Designing a minibinder for an Aquabacterium stress protein

The target is a stress protein from Aquabacterium, or possibly one domain of it. The site is a surface of strands bordered by loops and short helices. The binder has 79 residues and meets it with an N-terminal loop and two helices.

Target sequence: MKVHDQTHPAMKKVADLIEDMNVCMITAVDSHHLASRPMSPILLDKDGALWFLTSASAMEGVRLESLTAAFSNESDASYVSMEGSAYLIDDTPTKEHLWSSFAKPWFPDGPESPDLRALKFVPRSVDYWDSPSSKVVRMFAIAASVIAGKPVGLGEHEHLALGGR

Starting binder: SEYYFLFGMPSDNPKYKELLKAYNDILSFLYDLNEFVRKMKEEDGENAEKYQEMLDDIFFMKAKVLAIFLRLQKEIMSS

Predicted complex (target, then binder):
């Protein structure tokens, strides 16, 4: 996964924990059931969003308003659970930016494949556990803003944190 | 290949389908249990620390379940 330097100080630790984790478990309501699917993360952007490539047909019926993105290493040394919303994006320049030759067997037309989508996951909250501390660290969008100091853009009436969109 | 890039697409492998179903069933239970304990914590703030310990336990259970899933997925997909 490519990991950009994080704008939010709270996300710097999370970025360090997940940068070497090759699989993310995405969990959402699919039709009437909670369903999980493994996805390879491509990018953690500077604003703490995760980016994936997926199939529009595979994501049909998946509720994107409330998803969990979970990371674990197999040695159980750390675990990260993110809650947030996701967005399917059909913009060709965005899909080209995320594209890799590993996708070609599933998407033979390349970045212009009609079923190819970028998926942007925007976290609202992050919980992580970093053994050996054995304590769960919890971060909320508002809590992360308070930890980072004064709210950004007081005249804009927003508390910009990892989950602020 | 040894490295598998995953796109969240269905698999035709019967063992993988069984594993994923088992994971989803356990995860659904843990989500429901977490929601129950979370509501107890809201309703009984006097015991909030005790409920938080249970929420932390559920978090660790989710971590272990995912770690087991990832190890089994490697075995199934590497054969």
């Amino acid at each position: 996964m490519k990991v950009h330097d994080q704008t939010h100080p709270a996300m710097k630790k999370v970025a360090d924990l997940i940068e070497d984790m090759n699989v993310c478990m995405i969990t959402a309501v699919d039709s009437h059931h909670l369903a999980s699917r493994p996805m390879s993360p491509i990018l953690l952007d500077k604003d703490g969003a995760l980016w994936f490539l997926t199939s529009a047909s595979a994501m049909e019926g998946v509720r994107l308003e409330s998803l969990t993105a979970a990371f674990s290493n197999e040695s159980d040394a750390s675990y990260v659970s993110m809650e947030g919303s996701a967005y399917l994006i059909d913009d060709t320049p965005t899909k080209e930016h995320l594209w890799s030759s590993f996708a070609k067997p599933w998407f033979p037309d390349g970045p212009e494949s009609p079923d190819l989508r970028a998926l942007k996951f925007v976290p609202r909250s992050v919980d992580y556990w970093d053994s050996p501390s054995s304590k769960v660290v919890r971060m909320f969008a508002i809590a992360a803003s308070v930890i980072a100091g004064k709210p950004v853009g007081l005249g804009e009436h927003e508390h910009l944190a990892l989950g602020g969109r | 290949s040894e490295y598998y890039f995953l796109f969240g697409m269905p698999s035709d492998n019967p063992k993988y389908k069984e594993l994923l179903k088992a994971y989803n069933d356990i995860l659904s239970f843990l989500y429901d249990l977490n929601e129950f304990v979370r509501k107890m914590k809201e309703e009984d703030g006097e015991n909030a620390e005790k409920y938080q310990e249970m929420l932390d336990d559920i978090f660790f259970m989710k971590a272990k379940v995912l770690a087991i899933f990832l190890r089994l997925q490697k075995e199934i997909m590497s054969s």

Every structure and every change in binding here is computed, and none is measured. Each mutant is built from the best design so far, the incumbent, and compared with it. Replacements always refer to the binder.

What happens with Y31K in the first helix and L55E, K64F and L70A in the second?

Prediction: this mutant binds far more weakly. It has no reliable pose, so only the old contacts can be read. Y31 lies against target T27 and L34 and hydrogen-bonds to T68, K64 pairs with target D76, and L70 covers target V23 and S72. Losing any of these could matter.

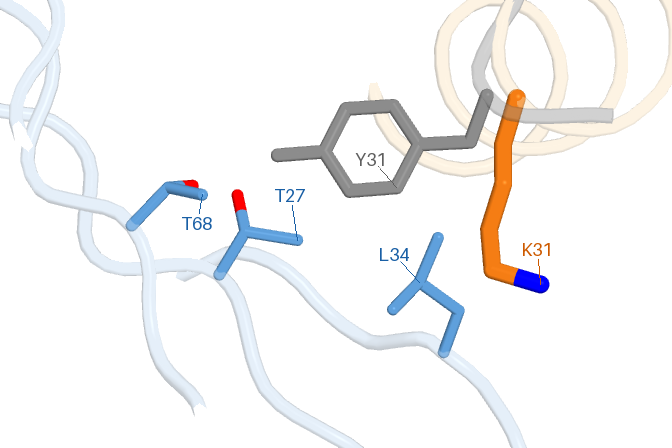
Y31K beside target T27, L34 and T68, with the old side chain gray, the new one orange and target residues blue. Only one of the repeated predictions is pictured each time, with dashes for its possible hydrogen bonds; the text follows the consensus of the predictions, so the two can differ.

How does the binder respond to L6E, Q52D, D56G and F59W?

Prediction: it scores about level with the incumbent, which stays. The larger W59 keeps the old contacts with target Y79, D127, Y128 and V136 and adds S81 and W129. That may offset the loss of D56's salt bridge to target R138 and of the backbone bond between position 6 and target S40.

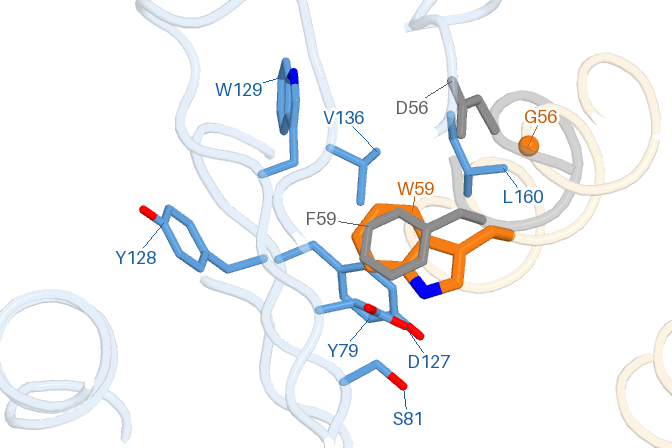
F59W and D56G near target Y79, D127, W129 and V136.

What about F60H and A63L, a turn apart on the second helix?

Prediction: the pair underperforms in silico. H60 still meets target W129 and V136, and L63 still meets target Y79, but the binder's F59 slips off Y79 and Y128. Perhaps leucine crowds its neighbor, or histidine is too polar for this greasy patch.

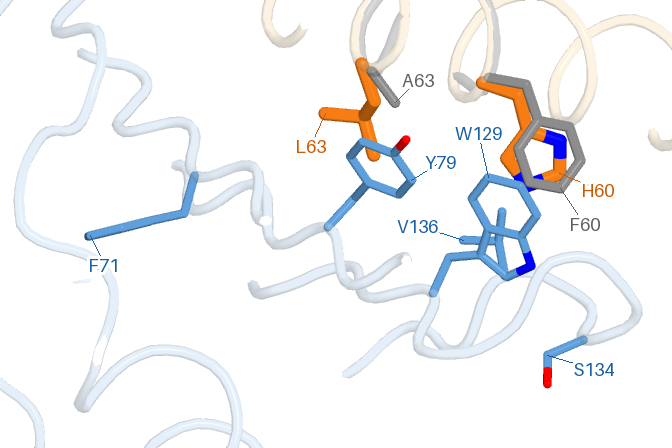
F60H and A63L near target Y79, W129 and V136.

Suppose we make G8L in the loop and F59E in the second helix?

Prediction: binding is weaker. L8 reaches target V23 and M39, but the loop's backbone bonds to target R37, S40 and T54 disappear. E59 hydrogen-bonds to target Y79 and S81, yet brings a negative charge close to D127. Both the disturbed loop and the repulsion are plausible costs.

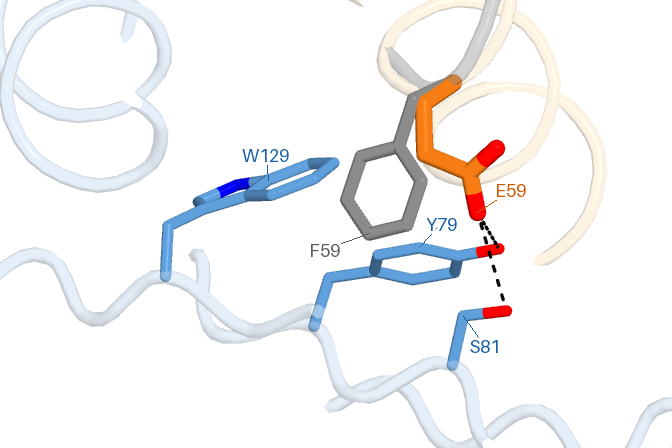
F59E with target Y79, S81 and W129, the old binder laid onto the new pose.

Where do F5Y, P10V, F59L and R71N leave us?

Prediction: binding is essentially unchanged, and the incumbent remains. Y5 settles against target V23 and P38, while N71 mostly lets go of target E74. L59 still lies against target Y79, D127 and V136, trading Y128 for W129, which suggests that this position need not be aromatic.

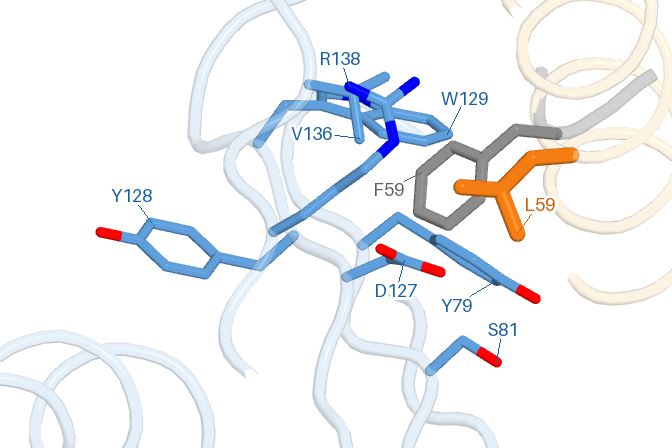
F59L among target Y79, D127, W129 and V136.

What follows from L6K, F7M, N24W and L66F?

Prediction: the mutant scores far below the incumbent. M7 stays against target L53, A103 and F107 but loses the W106 contact that phenylalanine makes. K6 gives up the backbone bond to target S40, and W24 keeps only the bond to the backbone of target S36. F66 retains leucine's partners and adds target C24, though its bulk may fit poorly. The blame cannot be divided.

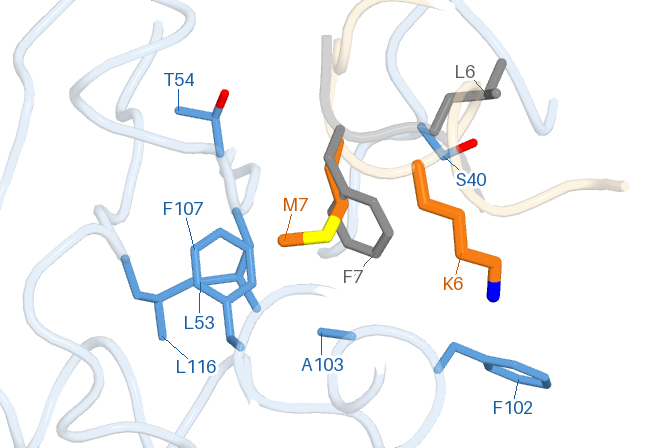
F7M and L6K near target S40, L53, A103 and F107.

And if the second helix takes A63F and L66H?

Prediction: it underperforms by a wide margin. F63 spreads onto target A70, F71 and S72, which L66 covers in the incumbent. H66 is left with target M25 and a hydrogen bond to S72, and the first helix loses touch with target P38 and T27. A bulky ring seems to displace a well-seated helix.

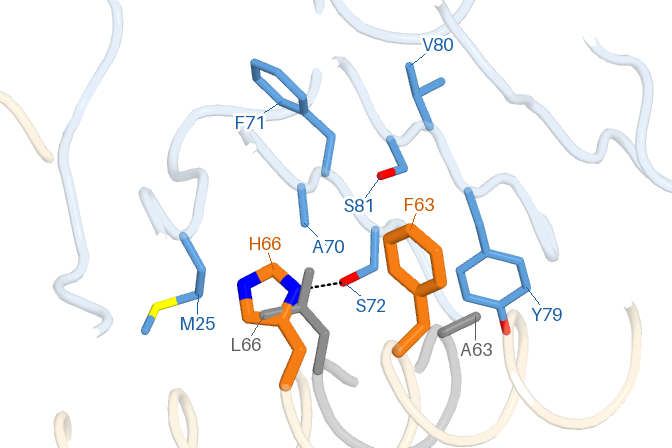
L66H and A63F against target M25, A70, F71, S72 and Y79.

What do G8Y and L66S do together?

Prediction: binding is much weaker, and no dependable pose emerges. In the incumbent, G8 bonds through its backbone to target R37, and L66 nestles among target M25, A70, F71, S72 and Y79. Tyrosine may not fit the loop, and serine is probably too small and polar to stand in for leucine.

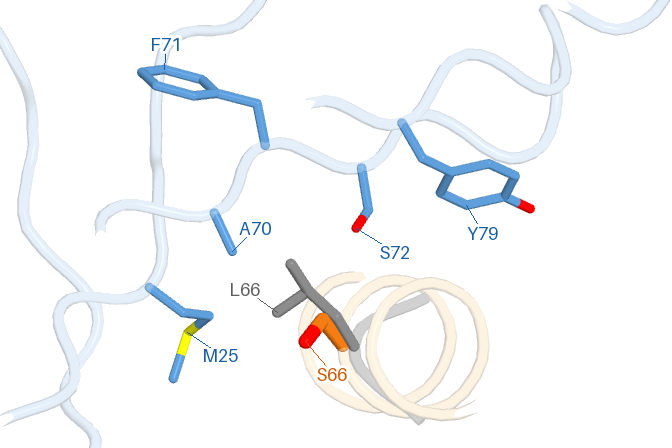
L66S with target M25, A70, F71, S72 and Y79.

How do Y23V, Y31M, F60Y and F69I fare?

Prediction: they score below the incumbent. The binder's V23 and I69 only graze target M25, which both old rings cover, and M31 keeps target L34 but loses T27 and T68. Y60 gains a hydrogen bond to the backbone of target S134, apparently too little to repay the lost packing.

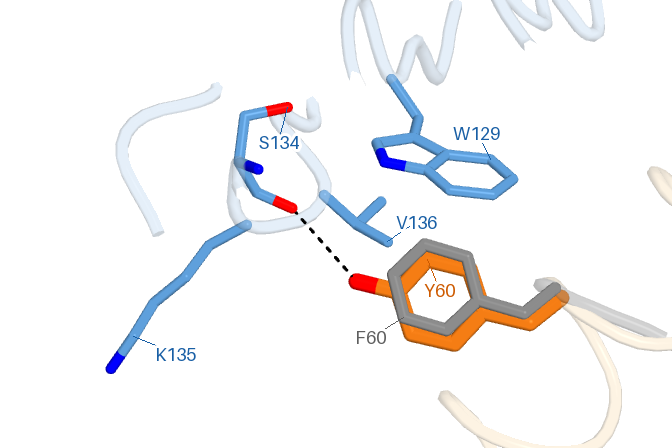
F60Y beside target W129, S134 and V136.

What comes of Y3F in the loop and L27A in the first helix?

Prediction: the mutant performs much like the incumbent, which is kept. F3 moves from target N22 to the rings of F102 and W106, while A27 withdraws from target T27 and the binder's N24 loses a bond to target S36. Gain and loss may simply cancel.

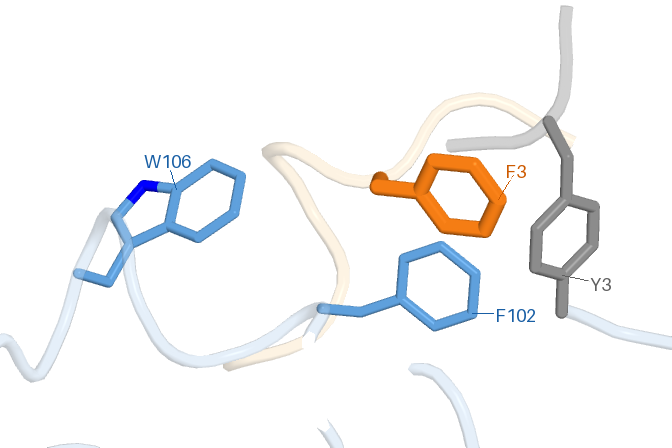
Y3F with target F102 and W106, the old binder laid onto the new pose.

What is the effect of M9I and A63G?

Prediction: this mutant binds more tightly and becomes the incumbent. I9 touches target S55 and W106, just as methionine does. G63 gives up alanine's contact with target Y79 and makes a backbone hydrogen bond to S72, while the binder's K62 now rests on Y79. Removing a side chain may let the helix sit closer, though I9 could share the credit.

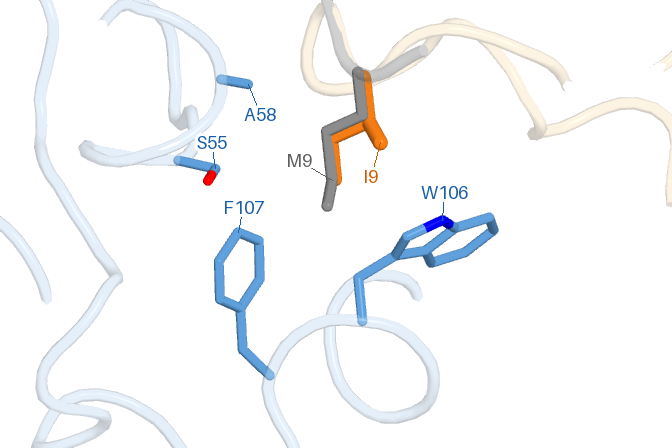
M9I near target S55, A58, W106 and F107.

What if we add L6I, F60L, K62H and Q73F?

Prediction: the mutant outperforms the incumbent in silico, and all four replacements are carried forward. I6 keeps the backbone pairing with target S40 and packs against V23, P38 and M39. L60 holds target W129 and reaches V136, H62 hydrogen-bonds to target Y79 and touches L162, and F73 covers target P38, which glutamine only brushes. The binder's Y31 and N34 also engage the target's C-terminal tail. The broader nonpolar contact probably helps, but no single replacement is isolated.

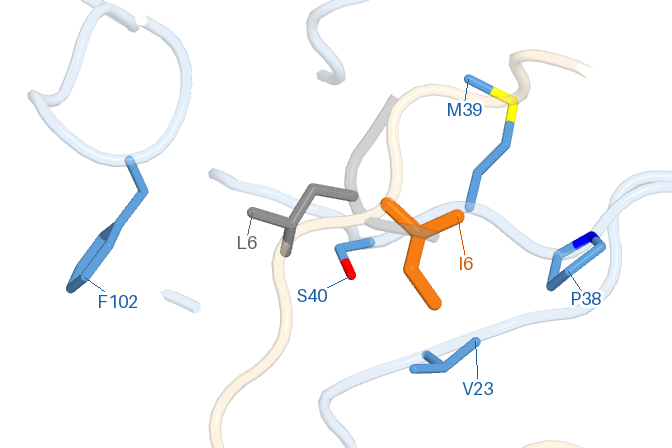
L6I among target V23, P38, M39 and S40.

How does this design take F5K, N24M, L60V and A67K?

Prediction: it binds far more weakly, with no trustworthy pose. In the incumbent, F5 lies against target F102, N24 hydrogen-bonds to target S36, and L60 covers target W129 and V136. Methionine lacks asparagine's bonding amide, valine has less reach than leucine, and lysine adds charge, but these are only candidate causes.

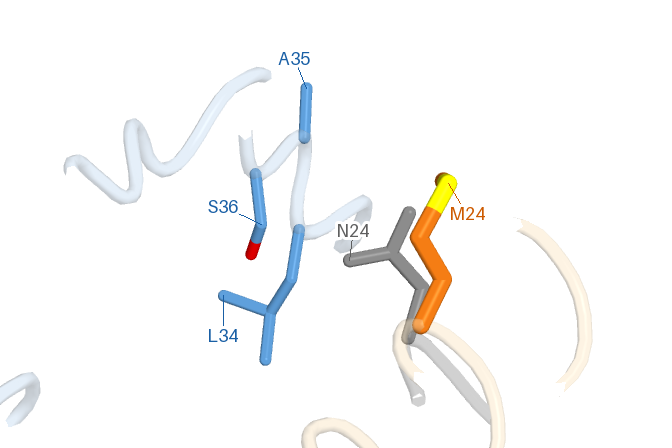
N24M near target L34, A35 and S36, the mutant laid onto the incumbent's pose.

What of F59V and L66F on the second helix?

Prediction: the pair scores well below the incumbent, a large drop. V59 keeps target Y79 and V136 and picks up L154, but loses S81, D127, Y128, L162 and G163, and the binder's N34 releases the tail as well. Valine looks too short here. F66 again adds target C24, and its contacts do not reveal whether it shares the blame.

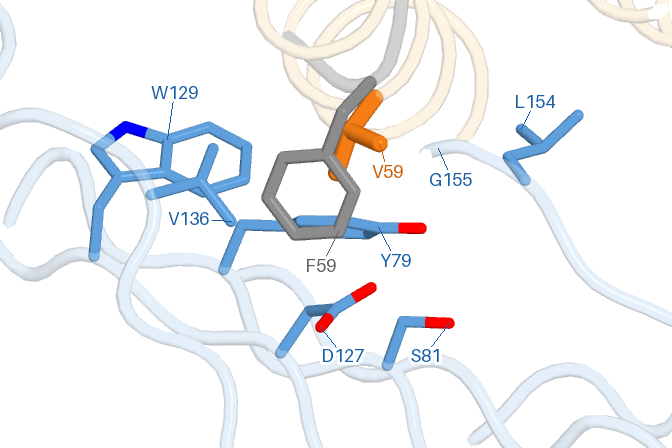
F59V among target Y79, D127, V136 and L154.

Where do F5S, I9M, H62V and R71H take the design?

Prediction: it underperforms heavily, and its placement on the target is uncertain. Serine removes the ring that meets target F102, valine cannot make H62's hydrogen bond to target Y79, and histidine may not reach target E74 as R71 does. M9 restores the starting residue, so it seems an unlikely sole cause.

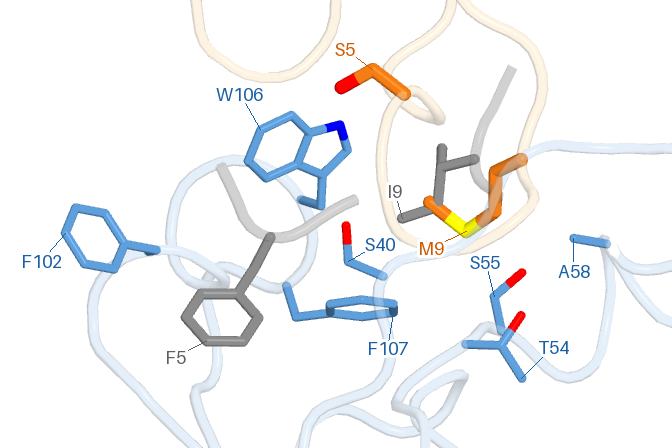
I9M and F5S near target S55, F102 and W106.

The best design overall carries L6I, M9I, F60L, K62H, A63G and Q73F. It is predicted to bind far more tightly than the start, with a confidently modelled interface.

Final binder: SEYYFIFGIPSDNPKYKELLKAYNDILSFLYDLNEFVRKMKEEDGENAEKYQEMLDDIFLMHGKVLAIFLRLFKEIMSS

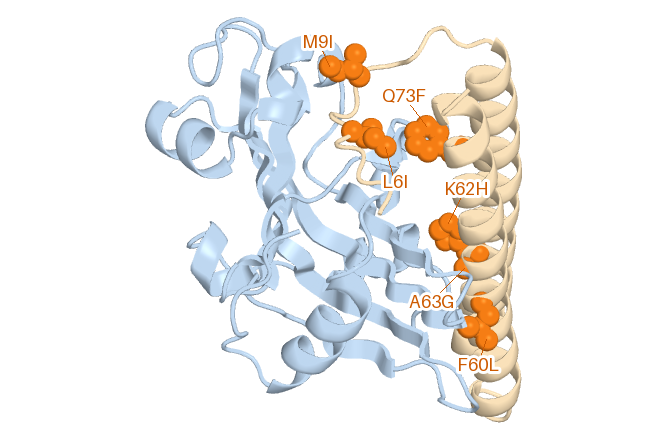
The final complex, target pale blue and binder pale orange, with side chains that differ from the start as orange spheres.

So what does this target want? Since replacements always come in groups, the lessons are inferences. In the binder's loop, the predictions favor backbone bonds to target R37, S40 and T54, with glycine at 8, F7 against target L53, A103, W106 and F107, and nonpolar residues at 5, 6 and 9. In the first helix, they favor Y23 over target M25, N24 bonded to target S36, and Y31 against target L34 and the tail.

In the second helix, they favor a sizeable hydrophobic residue at 59, whether phenylalanine, tryptophan or leucine. They also favor leucine at 60 against target W129 and V136, histidine at 62 beside target Y79, glycine at 63, and phenylalanine at 69 and 73 over target M25 and P38. Leucine belongs at 66, where every mutant with a replacement scores far lower. The predictions argue against bulk at 8 or 63, an acid or a short side chain at 59, and stripping the rings that cover target M25.